User: The target is 2-hydroxy-3-keto-5-methylthiopentenyl-1-phosphate phosphatase from Synechococcus elongatus: MADRTPAQAVFCDFDGTITTEDTFVRVLEAFAPEAWAAVCDDLFAFRISLRQSIRQVMATIPCDRLPEMQALVATYPVRSGFVELLDDLEARNIPFYVVSGGLRCLVEAVLHPWRSRLAGLYAAEVDLSGPTIQVYSDFESDQELVAKVQVLDKVGASQAIAIGDSITDVNLGMAADLVFARPHLADYLRDRGKQSLPWDSFHDVRQELQRRWSRH

The starting nanobody is: QVQLVESGGGMVQPGGSLRLSCAASGFTFSSYVMSWVRRAPGKGPEWVSTISDRGSTTSYADSVKGRFTISRDNAKNTLYLQMNSLKPEDTALYYCTAISLKDLGFGPEGFAYWGQGTQVTVSS

Structure prediction before any mutation:
Amino acid sequence: MADRTPAQAVFCDFDGTITTEDTFVRVLEAFAPEAWAAVCDDLFAFRISLRQSIRQVMATIPCDRLPEMQALVATYPVRSGFVELLDDLEARNIPFYVVSGGLRCLVEAVLHPWRSRLAGLYAAEVDLSGPTIQVYSDFESDQELVAKVQVLDKVGASQAIAIGDSITDVNLGMAADLVFARPHLADYLRDRGKQSLPWDSFHDVRQELQRRWSRH
Amino acid sequence: QVQLVESGGGMVQPGGSLRLSCAASGFTFSSYVMSWVRRAPGKGPEWVSTISDRGSTTSYADSVKGRFTISRDNAKNTLYLQMNSLKPEDTALYYCTAISLKDLGFGPEGFAYWGQGTQVTVSS
């Protein structure tokens, strides 16, 4: 395999971006409602991070519940235009990476039909060797279970295109060359002097990329 | 344009009740965690209560537990705060806020949408 960096690469968030729901939150509510409620007091008061909350709640869930969690998240559809975006990128040999603060096993349960079409999928991992689910990540930072910028740096594309929706995407968006941002992310980037492109569905992303590709 | 418009404030005697409302527009209300924050005279902002995007999880500051009830109607894009057994120390300007769950987990650096506030005055 040739060991060369791609000219362009897309780095796309999962929850709230590829899906319209935060599927990880739906799992916590369904499988650990009491533990989730208990951490929410601290989370809503800004005393604990989402990363710490996820780790604490997951540790209350028996490992044998994982197949049911996967079955739940697999019922959530992807946002309109997702498959068409993959088609457009493949036609131009542009790799598509999923970068998620959620669990790989849950992200894969949703994206199973398209898993072979992703150039990479980066998410938090689970250790199932004990009685309950333990979360870990090779890309963890002080505030993030998965530091999405580290993935961008590892790929090293000449032009990085980021797609996201929230503060978890700010560092990625600041580092990327082109950023598609929903309103909250757009606000964070604007406050930091970074331009971004609006989007609501992946058809909006496709239209803008096609426009840029055809201007040559 | 995001808008959060609070209403229902007023003057009430100790032991009385008020119901605050917050009308939301310009964003997908059902996707946001909603909170009430209050600011008493001469004090900084104090978190009062929070409700999850679907309304399934609520949380309250110790100073208001058992007296205040947060609720939401996602069909009407409206947040509520029922305030019972009011005390003079509940006197404050009450703000409605909206934030996504991901942004909430990043503390004060997460942006929230804020209303203009509605005044609650509890005095004899």
């Amino acid at each position: 395999m040739a060991d060369r960096t791609p000219a362009q690469a897309v780095f796309c968030d999962f929850d709230g971006t590829i899906t319209t729901e935060d599927t990880f939150v739906r799992v916590l509510e369904a499988f650990a409602p009491e533990a989730w409620a208990a951490v929410c007091d601290d989370l809503f008061a800004f005393r604990i991070s989402l990363r710490q909350s996820i780790r604490q709640v997951m540790a209350t869930i028996p490992c044998d519940r994982l197949p049911e969690m996967q079955a739940l998240v697999a019922t959530y559809p992807v946002r309109s235009g997702f498959v068409e975006l993959l088609d457009d990128l493949e036609a131009r040999n542009i790799p598509f990476y999923v970068v998620s603060g959620g669990l790989r096993c849950l992200v894969e349960a949703v994206l199973h039909p398209w898993r072979s079409r992703l150039a990479g999928l980066y998410a938090a991992e689970v250790d199932l060797s004990g009685p309950t689910i333990q979360v870990y990540s090779d890309f963890e930072s002080d505030q993030e279970l998965v530091a999405k910028v580290q993935v961008l740096d590892k790929v090293g594309a000449s032009q990085a295109i980021a797609i996201g929706d929230s503060i978890t995407d700010v560092n990625l968006g600041m580092a990327a060359d082109l950023v598609f941002a929903r309103p909250h992310l757009a606000d964070y980037l604007r406050d930091r002097g970074k331009q971004s492109l609006p989007w609501d569905s992946f058809h909006d992303v496709r239209q803008e990329l096609q426009r840029r590709w055809s201007r040559h | 344009q995001v808008q959060l418009v609070e209403s229902g404030g007023g003057m009430v005697q100790p032991g009385g009740s008020l119901r605050l409302s917050c009308a939301a527009s310009g964003f997908t209300f059902s996707s946001y965690v909603m909170s009430w924050v209050r600011r008493a005279p001469g004090k900084g902002p104090e978190w009062v209560s929070t409700i999850s995007d679907r309304g399934s999880t609520t949380s309250y500051a110790d100073s208001v537990k058992g007296r205040f009830t947060i609720s939401r109607d996602n069909a009407k894009n409206t947040l509520y705060l029922q305030m019972n057994s009011l005390k003079p120390e509940d006197t404050a300007l009450y703000y409605c806020t909206a934030i996504s769950l991901k942004d909430l987990g990043f503390g004060p650096e997460g942006f929230a949408y804020w209303g203009q506030g509605t005044q609650v005055t509890v005095s004899s």

What is the site like?

Model: It spans helices bearing hydrophobic side chains and loops rich in aspartate. All structures and outcomes here are computed, and none is confirmed by experiment. Numbering is sequential along each chain and follows no antibody scheme. Each design is compared with the baseline, the best one so far.

User: What does swapping the nanobody's R to E at position 54 do?

Model: It is predicted to impair binding severely. In CDR2, R54 forms a salt bridge with target E21 and rests against target R26, despite their like charges. The variant has no reliable pose, possibly because glutamate repels E21.

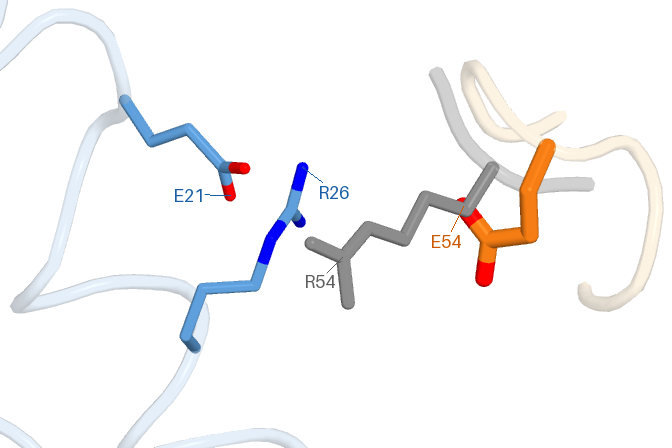
R (gray) to E (orange) at position 54, with target E21 and R26 in blue. Each close-up shows one of several predicted models, with close polar atoms joined by dashes; the description keeps to bonds found in a majority of the models.

User: And Y to G at position 32?

Model: The calculation strongly disfavors it and cannot place the binder confidently. Y32, in CDR1, only grazes target H184, so contacts don't explain the loss. The ring may support the binder's own loops.

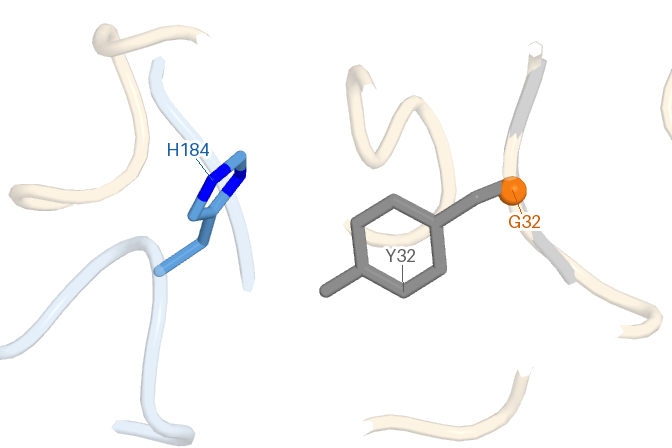
Y to G at position 32, overlaid on the earlier pose, with target H184.

User: How about T to F at position 50?

Model: That is predicted to be neutral. T50, in CDR2, lies against target F44, and phenylalanine also reaches target C40. Binder W47, I99 and L104 gain packing while T57 and S59 lose some, which may even out.

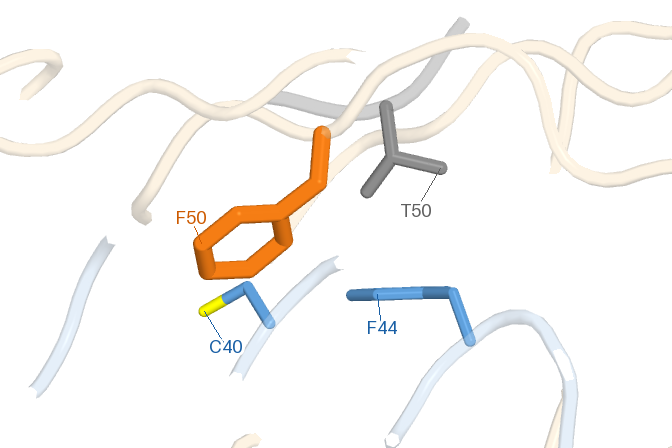
T to F at position 50, with target C40 and F44.

User: What about D to H at position 103?

Model: This design is computed to be highly unfavorable. D103, in CDR3, hydrogen-bonds to the target's I167 backbone, H184 and Y188. Histidine leaves the pose uncertain, suggesting that a ring cannot replace the compact carboxylate.

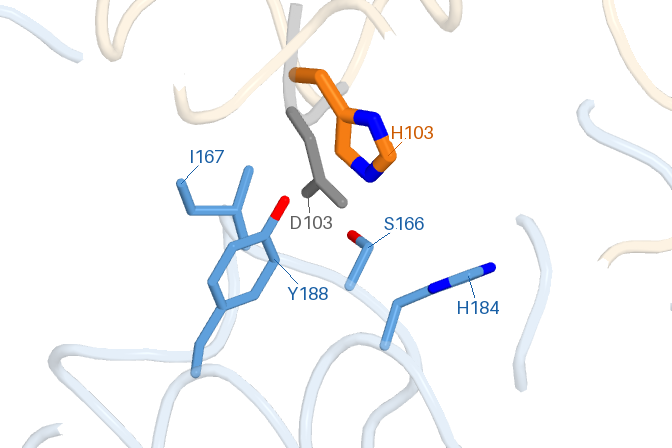
D to H at position 103, with target S166, I167, H184 and Y188.

User: T to E at position 57?

Model: Predicted binding hardly changes. This CDR2 residue keeps its contacts with target A37 and C40 and extends to W36 and F44, without evident benefit.

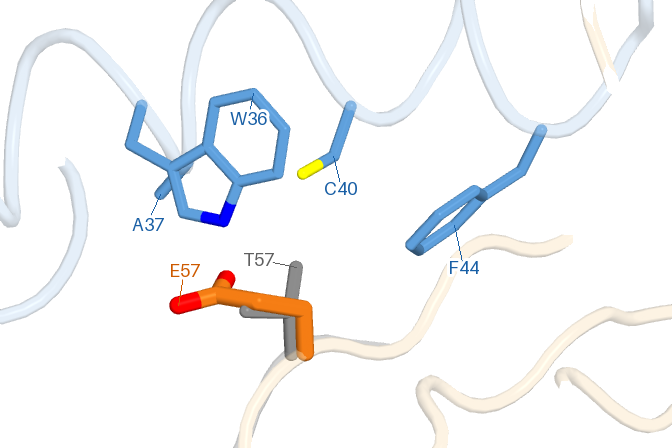
T to E at position 57, with target W36, A37, C40 and F44.

User: How does K to Y at position 102 fare?

Model: It is predicted to be deleterious. K102, in CDR3, forms salt bridges with target D13 and D165 and a hydrogen bond to the D15 backbone. Tyrosine yields no dependable pose, probably because this acidic cluster needs a positive partner. The start remains the baseline.

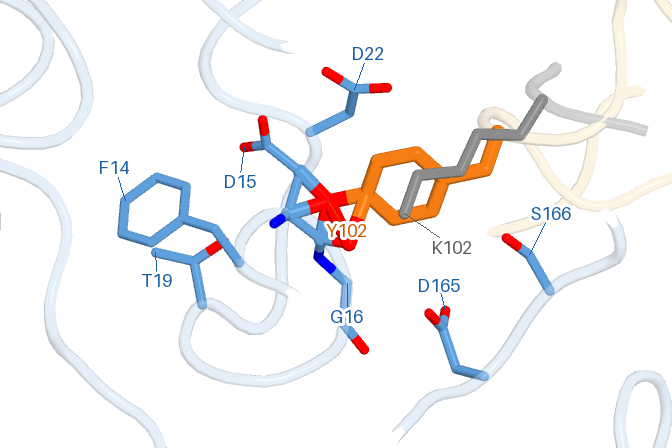
K to Y at position 102, with target residues including D15, D165 and S166.

User: And F to Y at position 111?

Model: The calculation favors it, making it the new baseline. F111, in CDR3, packs against target Y188 and hydrogen-bonds to it through the backbone. Y111 instead meets target F46, while binder E109 takes over the backbone bond and binder D103 loses contact with Y188. The hydroxyl may favor a different loop arrangement.

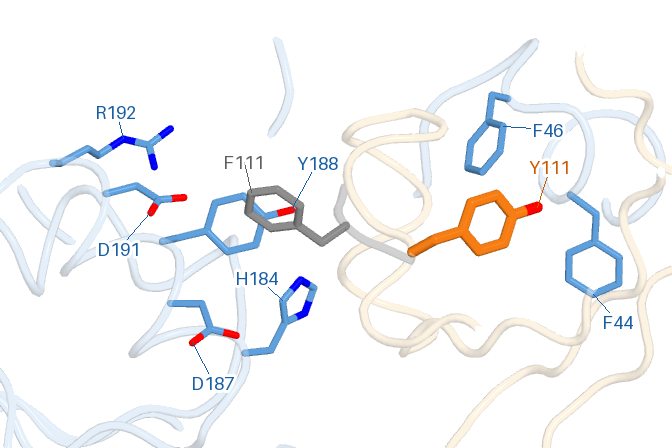
F to Y at position 111, with target residues including F46 and Y188.

User: What about S to D at position 56?

Model: It is computed to be unfavorable. S56, in CDR2, only brushes target E29. Aspartate puts a negative charge beside that glutamate, so repulsion is the likely cause.

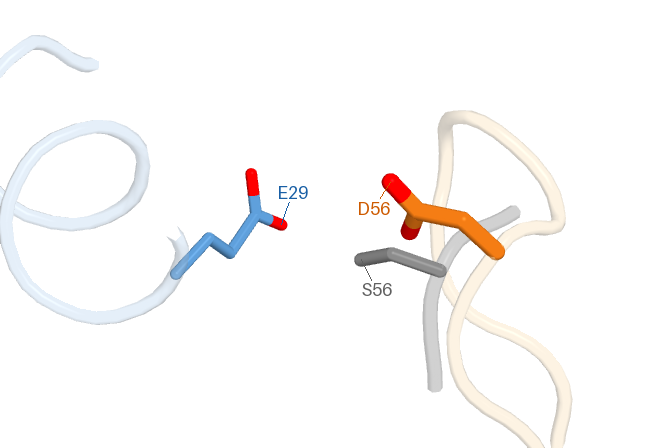
S to D at position 56, with target E29.

User: G to L at position 107?

Model: The calculation is indifferent, so glycine stays. G107, in CDR3, scarcely reaches target F46, whereas leucine packs against target I167 and Y188. Losses elsewhere, including binder E109's backbone bond to Y188, may offset that.

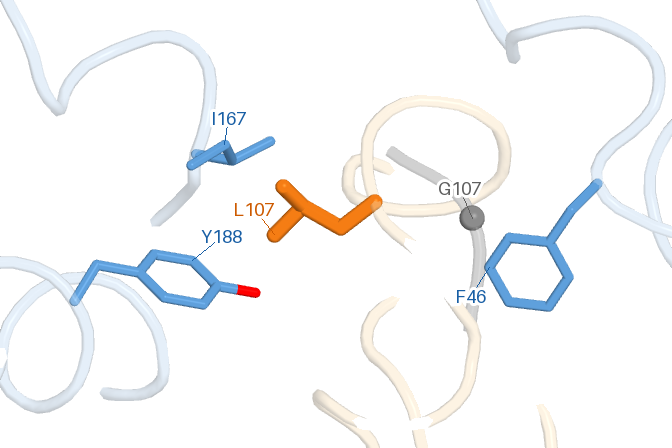
G to L at position 107, with target F46, I167 and Y188.

User: How about D to I at position 103?

Model: This swap is predicted to impair binding greatly. In this baseline, D103 hydrogen-bonds to target H184 and the I167 backbone. Isoleucine's side chain can do neither, which may be why no convincing pose emerges. Like histidine, it is bulkier and lacks the negative charge.

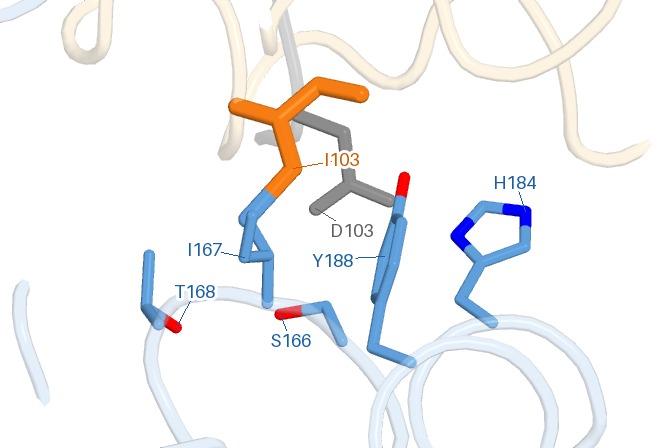
D to I at position 103, with target S166, I167, T168, H184 and Y188.

User: And S to N at position 56?

Model: It is predicted to be neutral. Asparagine, like serine, has only marginal contact with target E29. Since it resembles aspartate in size, the earlier penalty probably comes from charge.

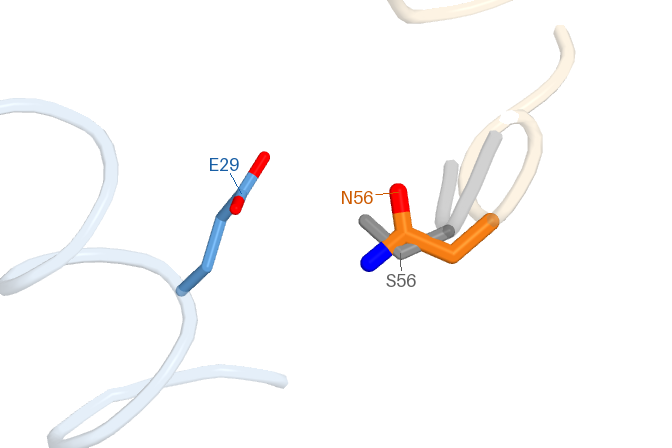
S to N at position 56, with target E29.

User: What does P to Y at position 108 do?

Model: It is computed to be highly favorable and joins Y111 in the baseline. Both residues lie against target F46 from CDR3, but contacts shift elsewhere. In the binder's framework, Y60 gains a backbone hydrogen bond and K65 a salt bridge, both with target D41. Binder S59 loses its bond to D41, and binder D103 its bond to target H184. Replacing the rigid proline may let the nanobody seat better.

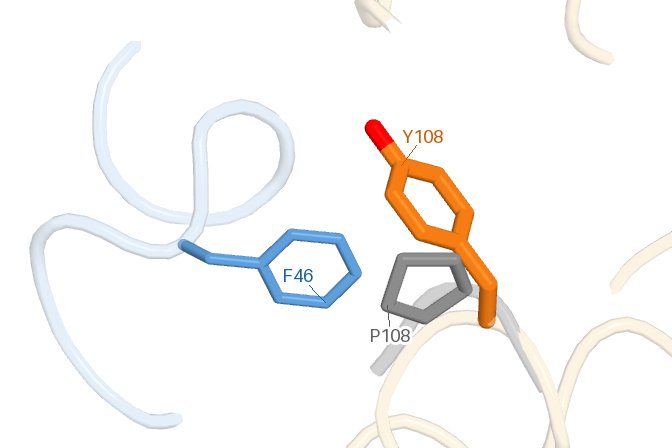
P to Y at position 108, with target F46.

User: T to I at position 50?

Model: The calculation strongly disfavors it. Isoleucine still touches target F44, but hydrogen bonds from binder Y60, D103 and E109 to target D41, T168 and Y188, respectively, disappear, although binder S59 regains its own. Phenylalanine is tolerated on the earlier baseline, so size or hydrophobicity alone seems an unlikely explanation. The newer arrangement may be more sensitive here.

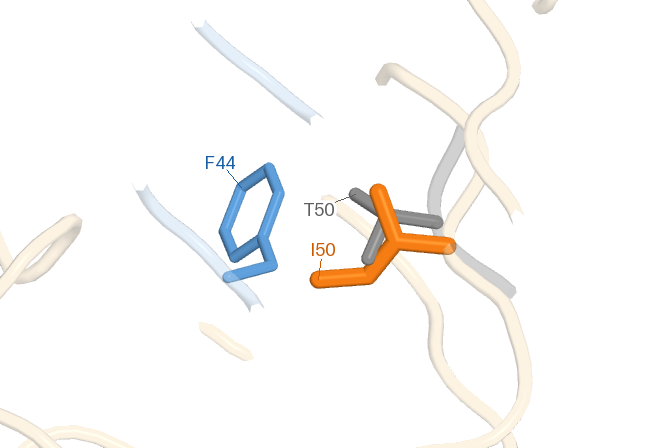
T to I at position 50, with target F44.

User: What about S to R at position 100?

Model: It is predicted to improve binding and is carried forward. S100, in CDR3, has no consistent target contact, while arginine lightly touches target G16, T20, D22 and D165. Its charge may suit that acidic patch even without a salt bridge. Binder S52 and T57 also gain hydrogen bonds to target E29, while binder R54 loses its bridge to target E21.

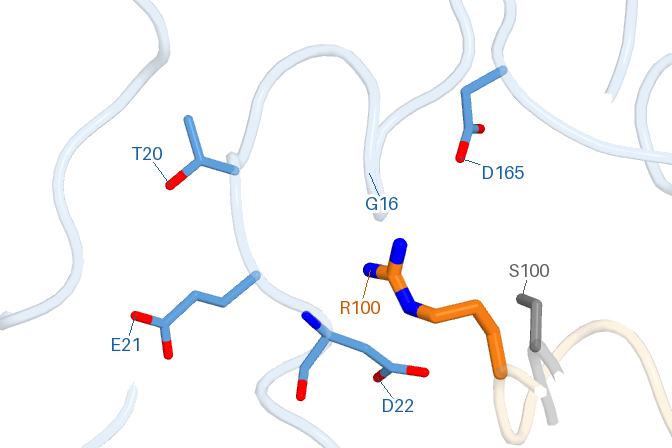
S to R at position 100, with target G16, T20, E21, D22 and D165.

User: And Y to E at position 108?

Model: This design is predicted to be deleterious, so tyrosine stays. Glutamate still meets target F46, but a carboxylate is probably a poorer partner for that ring. Binder S52 and T57 also lose their bonds to target E29.

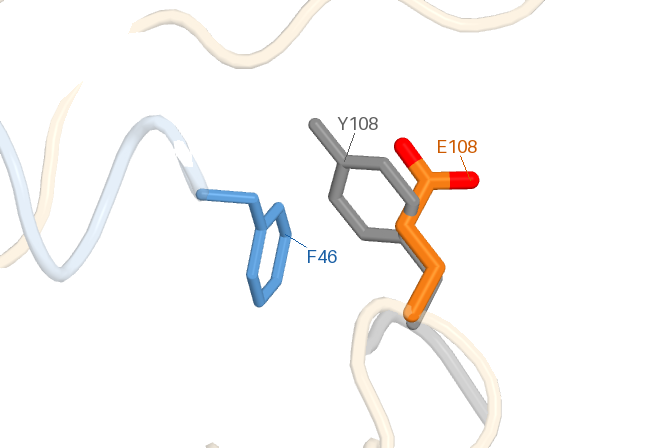
Y to E at position 108, with target F46.

User: Which design is best overall?

Model: The one combining F to Y at position 111, P to Y at position 108 and S to R at position 100, predicted to bind far better than the start: QVQLVESGGGMVQPGGSLRLSCAASGFTFSSYVMSWVRRAPGKGPEWVSTISDRGSTTSYADSVKGRFTISRDNAKNTLYLQMNSLKPEDTALYYCTAIRLKDLGFGYEGYAYWGQGTQVTVSS

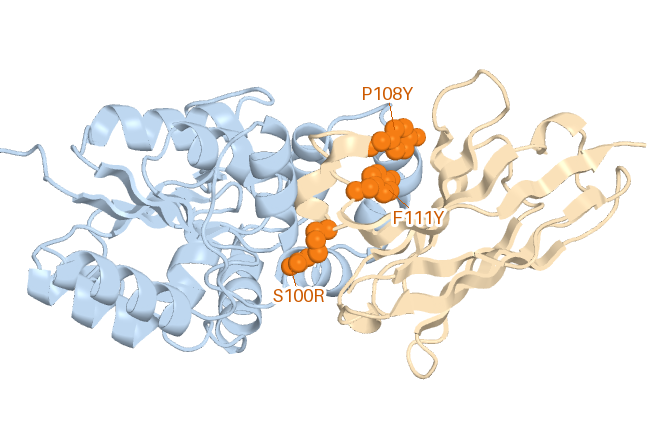
The final complex, with the target pale blue, the binder pale orange and the changed side chains as orange spheres.

User: What does this target want from a binder?

Model: The predictions favor positive side chains at binder positions 100 and 102, facing the acidic loops, and aspartate at 103, beside target S166 and I167. They prefer tyrosine at 108, against target F46, and at 111. Binder L101, L104 and F106 supply hydrophobic packing, and the framework engages target D41, though no swap tests these directly.

The predictions also favor keeping binder Y32, T50 and R54, and avoiding negative charge at 54, 56 and 108. Extra packing at 50, 57 or 107 brings no computed gain by itself.